The target was a DUF192 domain-containing protein from Actinomycetota.

Target sequence: MREVRIVNLTRDSVLAEKAAVAETPGSRRRGLLGTDCLETGGGLLILPCRQVHTFGMRYPIDVVFVDESWAVRRVSHNMKPGRLGALVLSSRAVIELPAGRAMDTQTQAGDILDALPVRGRR

Starting nanobody, numbered sequentially along the chain: QVQLVESGGGLVQAGGSLRLSCAASGSIFSSHRMGWYRQAPGKQRELVAAINTNGKAYYADSVKGRFTISRDNAKNTVYLQMNSLKPGDTAVYYCNLIDPLYPGASDYWGQGTQVTVSS

Modelled complex:
Amino acid sequence: MREVRIVNLTRDSVLAEKAAVAETPGSRRRGLLGTDCLETGGGLLILPCRQVHTFGMRYPIDVVFVDESWAVRRVSHNMKPGRLGALVLSSRAVIELPAGRAMDTQTQAGDILDALPVRGRR
Amino acid sequence: QVQLVESGGGLVQAGGSLRLSCAASGSIFSSHRMGWYRQAPGKQRELVAAINTNGKAYYADSVKGRFTISRDNAKNTVYLQMNSLKPGDTAVYYCNLIDPLYPGASDYWGQGTQVTVSS
């Protein structure tokens, strides 16, 4: 899986130093299943995506929904395992983060994010 | 297919300034995020700055406050103003397109432009 840095341009903060990208049907379905935690500075970018669930998860996460302009449409803080998340019709991608990360960075609806390929292929 | 041509590099004393330009071919420039990358010898190519389609910018910590990225959509050009240059900024600088939603840089890279900062 490719890795990206996820930044909050509105807040001048980093949401994830190295987030994996789930961009195939299989990787989108698997998500974070089978893992015990997200590493410090980690995350998962799921695209396309309008809704997530945490059935089969082992830990809580923060869930950030963004539209095609990378504007935050919704933040679901501390989403516990075994939950069906909101369906966000304007969402084109979802960012899953360690629980508490969105609060720590003050990330909220209306903020402009970006997902940046921090290394060129060489 | 897109082509990218970087220019404006050169040799400069520490503390000096350079302005890099990157011209992009094709009609997709204004719909894409743009990134400036640099690669020093023996190192991986790394992102130093990016600018979204609305002009909001990201900077790596090592260049924040010294570098400014900007874009001119009418000219299909992205710029990097580099001030207070340090020897550690010595590298070949490349620009690239970043998909407006998909977070990948394109597979096509130009030759880059060499920036050399002497102490």
């Amino acid at each position: 899986m490719r890795e990206v840095r996820i930044v909050n341009l509105t807040r001048d903060s980093v949401l994830a130093e190295k987030a994996a990208v789930a961009e195939t049907p299989g990787s989108r379905r698997r998500g974070l299943l089978g893992t015990d935690c997200l590493e410090t500075g980690g995350g998962l970018l799921i695209l396309p995506c309008r809704q997530v669930h945490t059935f089969g998860m082992r830990y809580p996460i923060d869930v950030v929904f963004v539209d095609e302009s990378w504007a935050v449409r919704r933040v679901s803080h501390n989403m516990k395992p075994g939950r069906l998340g909101a369906l966000v019709l304007s969402s084109r991608a979802v960012i899953e983060l360690p629980a508490g990360r969105a609060m720590d960075t003050q990330t909220q609806a209306g903020d402009i994010l970006d997902a940046l390929p921090v290394r060129g292929r060489r | 297919q897109v082509q990218l041509v970087e220019s404006g590099g050169g040799l400069v004393q520490a503390g000096g300034s350079l302005r890099l330009s990157c011209a992009a071919s094709g009609s997709i420039f204004s719909s894409h995020r743009m990134g400036w990358y640099r690669q020093a010898p023996g190192k991986q190519r790394e992102l130093v700055a990016a600018i979204n389609t609305n002009g909001k910018a990201y900077y790596a910590d090592s260049v924040k406050g010294r570098f400014t990225i900007s874009r001119d959509n009418a000219k299909n050009t992205v710029y990097l103003q580099m001030n207070s240059l340090k020897p550690g900024d010595t590298a070949v600088y490349y620009c690239n397109l970043i998909d407006p939603l998909y977070p990948g840089a394109s597979d096509y890279w130009g030759q880059g432009t060499q920036v050399t900062v002497s102490s």

All structures and binding outcomes below were predicted, and none rests on experimental measurement.

## Design 1

Y102G, P103T and G104L were combined in the binder's CDR3. Y102 had packed against target R2, E23 and L47 and hydrogen-bonded to E23; P103 had contacted target V4, V21, L45 and A115; G104 had grazed target R2 and P117.

Together they likely disfavored complex formation, by a wide margin. No reliable pose emerged. Disrupting proline's fit against a nonpolar patch may have contributed, but the effects were inseparable.

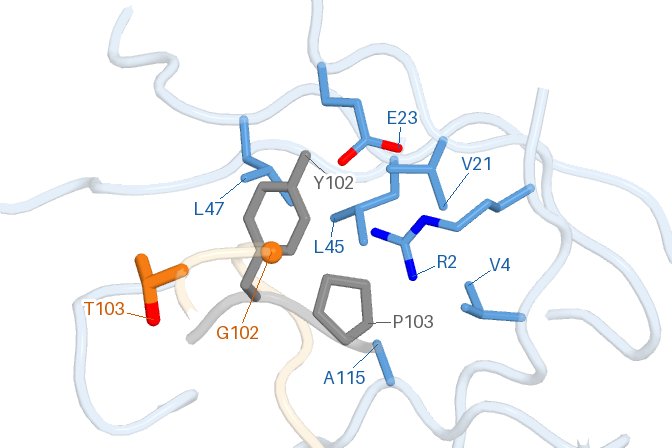
P103T and Y102G on the parent's pose near target V4, V21 and E23, with old side chains gray, new ones orange and target residues blue. Dashes in these pictures mark polar contacts in a single prediction; the discussion ignores those that don't recur across predictions.

## Design 2

D107E lengthened a CDR3 side chain that had formed a salt bridge with target R121.

Bearing this substitution, the binder was predicted to bind much less strongly. It could not be placed with confidence. Charge was conserved, so the extra length may have upset this parent's pairing geometry.

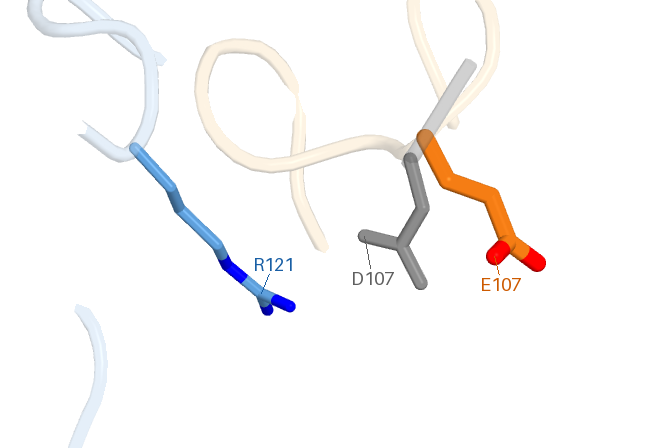
D107E on the parent's pose, beside target R121.

## Design 3

I98Y replaced a CDR3 residue that had rested against target P117.

The change seemed to help predicted binding and entered the parent sequence. Y98 kept the P117 contact and hydrogen-bonded to target R2, although framework Q44 and L47 released target R119 and V118, respectively. A ring offering both broad packing and a hydroxyl plausibly outweighed these losses.

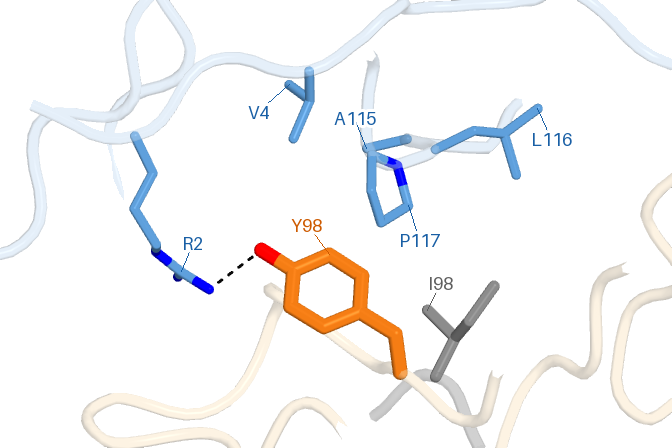
I98Y with target R2, A115, L116 and P117.

## Design 4

Y98P replaced the tyrosine contacting target R2 and P117.

The variant gave a large predicted affinity loss, without a dependable pose. Proline lacks tyrosine's reach and hydroxyl, and may also have distorted the loop backbone.

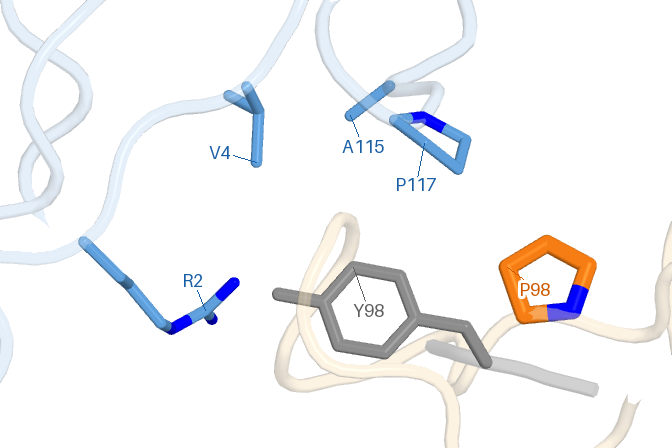
Y98P with target R2 and P117.

## Design 5

L101W enlarged a CDR3 residue that had packed against target E68, W70 and R92, its backbone hydrogen-bonding to R92.

The mutant showed enhanced predicted binding and became the parent sequence. W101 kept those packing partners, added target A93 and exchanged the R92 hydrogen bond for one to the target E68 backbone; binder P103 left target L47. The indole probably covered this mixed aromatic and charged surface more fully.

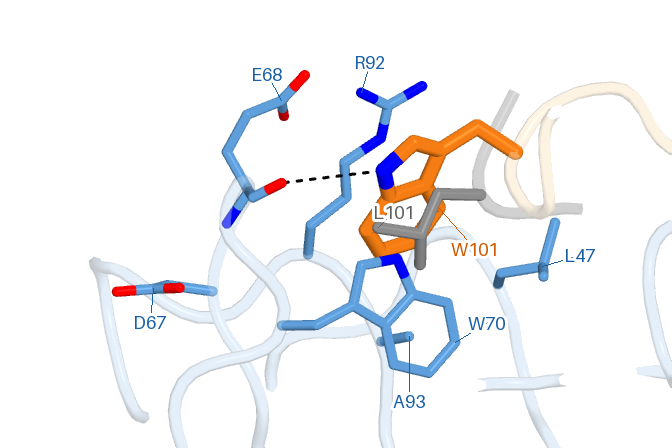
L101W among target E68, W70, R92 and A93.

## Design 6

A50V and Y58L in CDR2 were combined with D107E. A50 had touched target L116, Y58 had contacted target V7 and V14, and the D107 backbone had hydrogen-bonded to target R121.

With these substitutions, the binder was expected to bind less tightly. V50 stayed on target L116, L58 met V7 and L9, and E107 lay against P117. Binder K56 gained target I112, but framework Y37 and L47 lost target P117 and L116, respectively. Weaker framework anchoring may explain the decline, though no single substitution could be blamed.

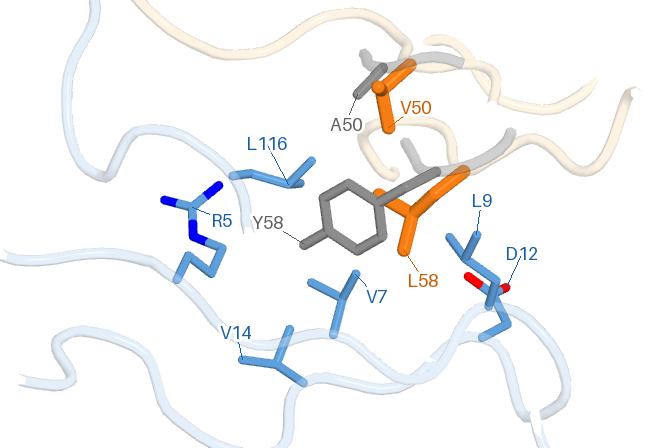
Y58L and A50V with target V7, L9, V14 and L116.

## Design 7

Y98K replaced a ring that, in the current parent, lay along target A115, L116 and P117.

The substitution likely disfavored complex formation severely. The binder adopted a different pose, with K98 salt-bridged to target D114 and hydrogen-bonded to the target A115 backbone. These polar contacts apparently could not substitute for aromatic packing.

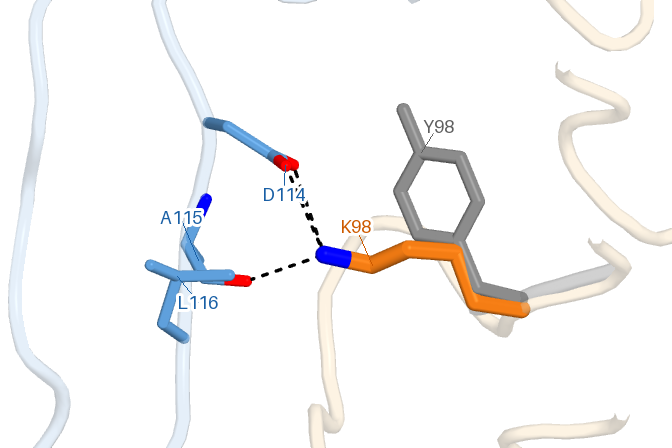
Y98K near target D114, A115 and L116, with the old binder overlaid on the new pose.

## Design 8

R33N (CDR1), K56R (CDR2) and Y102G were combined. R33 had formed a salt bridge with target D114, K56 had contacted target L9, and Y102 by now only brushed target R92.

Bearing these substitutions, the binder was predicted to bind more strongly, and all were retained. N33 hydrogen-bonded to target D114, R56 spanned target L9 and I112, and the G102 backbone hydrogen-bonded to target R2. Binder Y98 gained packing on target D114, while Y37 lost its packing on target P117. Shedding a little-used ring and extending the CDR2 contact may both have helped; neither was isolated.

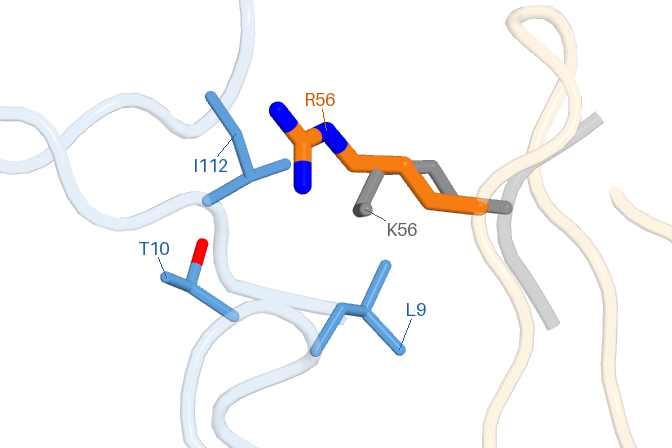
K56R with target L9, T10 and I112.

## Design 9

N33R, Y98G and W101R were combined. N33 had hydrogen-bonded to target D114, Y98 had engaged target D114, L116 and P117, and W101 had covered target E68, W70, R92 and A93.

The changes seemed to hurt predicted binding badly, leaving no trustworthy pose. Removing both aromatic anchors was a plausible, though unseparated, cause.

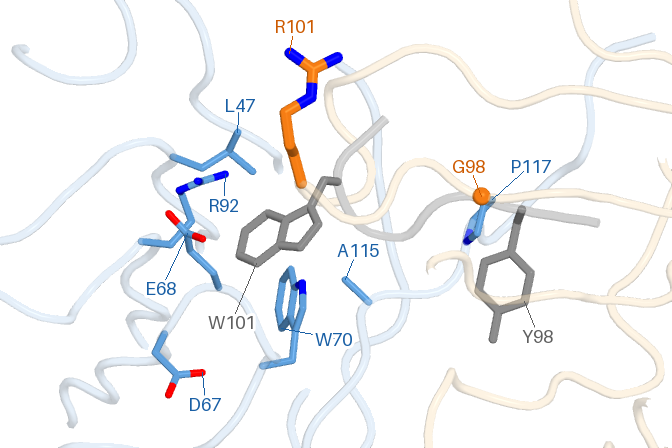
W101R and Y98G with target E68, W70, R92 and P117.

## Design 10

Y58L alone replaced the ring contacting target V7 and V14.

The variant gave approximate parity in predicted affinity and was not adopted. L58 packed against target V7 and D12, and the binder's W101 backbone gained a hydrogen bond to target R2. Leucine apparently sufficed to cover V7.

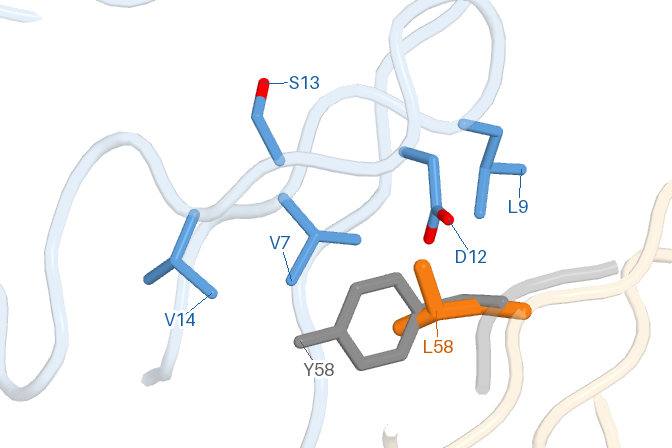
Y58L with target V7, D12 and V14.

## Design 11

R56V, Y58V and W101D were combined. R56 had contacted target L9 and I112, Y58 target V7 and V14, and W101 the target surface around E68 and W70.

The mutant showed sharply diminished predicted binding and no credible pose. Shorter side chains may have sacrificed packing, and aspartate may have been repelled by target E68.

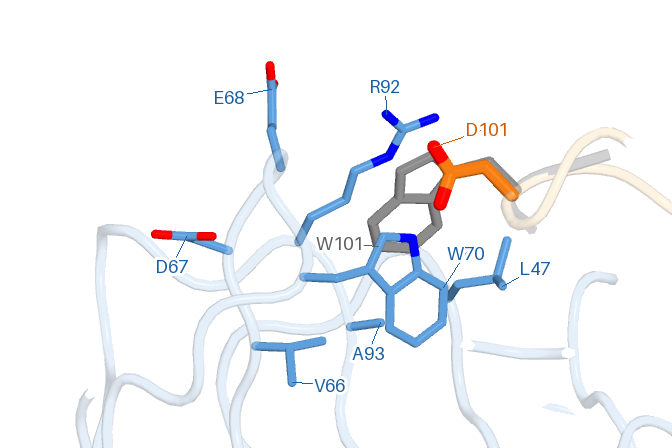
W101D on the parent's pose, near target D67, E68, W70 and R92.

## Design 12

Y58L was combined with G102R and A105E in CDR3. Y58 had contacted target V7 and V14, the G102 backbone had hydrogen-bonded to target R2, and A105 had lacked a stable partner.

With these substitutions, the binder was expected to bind more tightly, and it became the parent sequence. L58 met target V7 and D12, R102 made no persistent contact, and E105 only skimmed target R2. Binder W101 gained target D67, while P103 gained target V4 and a backbone hydrogen bond to R2. Since Y58L alone had been neutral, the CDR3 substitutions may have reseated the loop; their own contacts explained little.

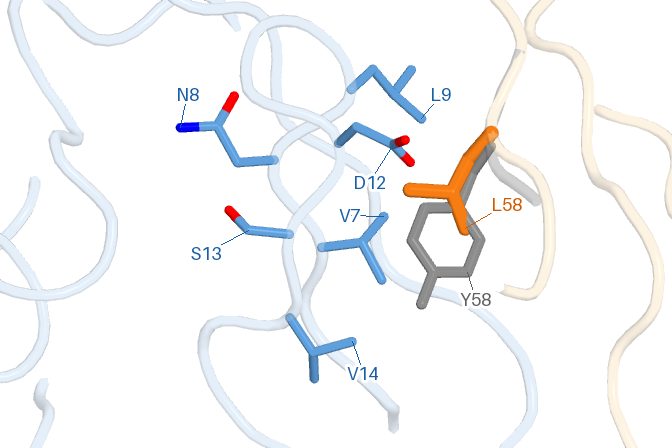
Y58L with target V7, L9, D12 and V14.

## Design 13

P100D replaced a CDR3 proline nestled against target W70 and A115.

The substitution likely disfavored complex formation to a large degree. D100 kept both partners and hydrogen-bonded to target W70, but sat close to target D114. Binder W101 and P103 lost target D67 and V21, respectively. Charge repulsion and lost rigidity probably outweighed new contacts from binder L58, Y59 and K64 around target D12 and S13.

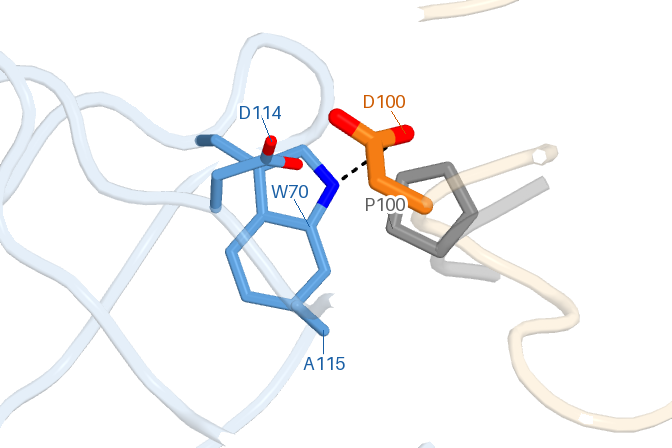
P100D with target W70, D114 and A115.

## Design 14

P103E replaced the proline that packed against target V4 and V21 and hydrogen-bonded through its backbone to target R2.

Bearing this substitution, the binder was predicted to bind far less strongly, and its placement was uncertain. A flexible, charged residue presumably suited the valine patch poorly.

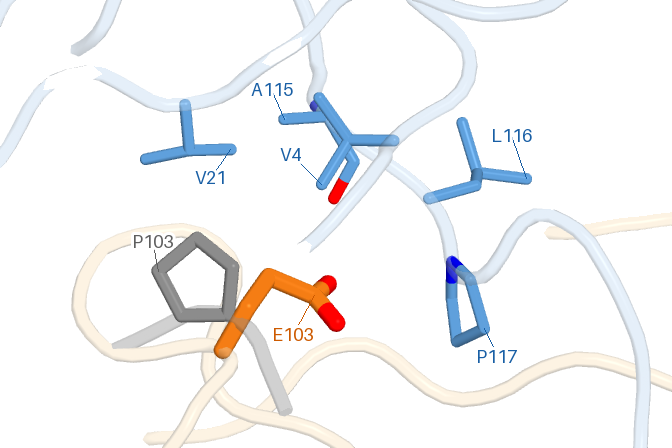
P103E on the parent's pose, near target V4 and V21.

## Design 15

L58D, P100V and E105Q were combined. L58 had contacted target V7 and D12, P100 had touched target W70 and A115, and E105 had grazed target R2.

The changes seemed to hurt predicted binding greatly, and no convincing pose resulted. An aspartate near target D12 or the loss of proline's constraint could have been responsible.

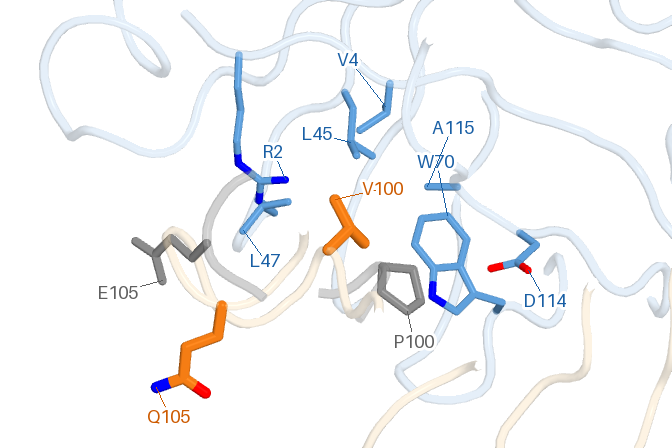
P100V and E105Q with target R2, W70 and A115.

## Final design and target preferences

Design 12 was best overall, with a confidently modelled interface and much stronger predicted binding than the start. It carried R33N, K56R, Y58L, I98Y, L101W, Y102R and A105E.

Final sequence: QVQLVESGGGLVQAGGSLRLSCAASGSIFSSHNMGWYRQAPGKQRELVAAINTNGRALYADSVKGRFTISRDNAKNTVYLQMNSLKPGDTAVYYCNLYDPWRPGESDYWGQGTQVTVSS

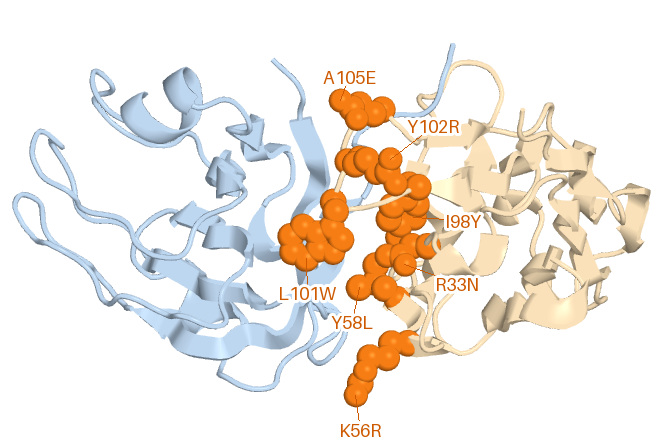
The final complex, with the target pale blue, the binder pale orange and substituted side chains as orange spheres.

The predictions favored large aromatics in CDR3: Y98 along target D114–P117 and W101 against target D67, E68, W70, R92 and A93. They also favored keeping P100 on target W70 and A115, and P103 on target V4 and V21.

Supporting contacts, not tested singly, came from a hydrogen-bonding N33 at target D114 and a long R56 across target L9 and I112. Either leucine or tyrosine at binder position 58 covered target V7. Framework Y37, R45, L47 and W109 held the target's L116–R121 segment, and K64 paired with target D12.

The predictions disfavored proline or lysine at binder position 98, acidic replacements at 100 or 103, and lengthening D107. Overall, they favored shaped, largely nonpolar CDR3 packing over added charges at those packing sites.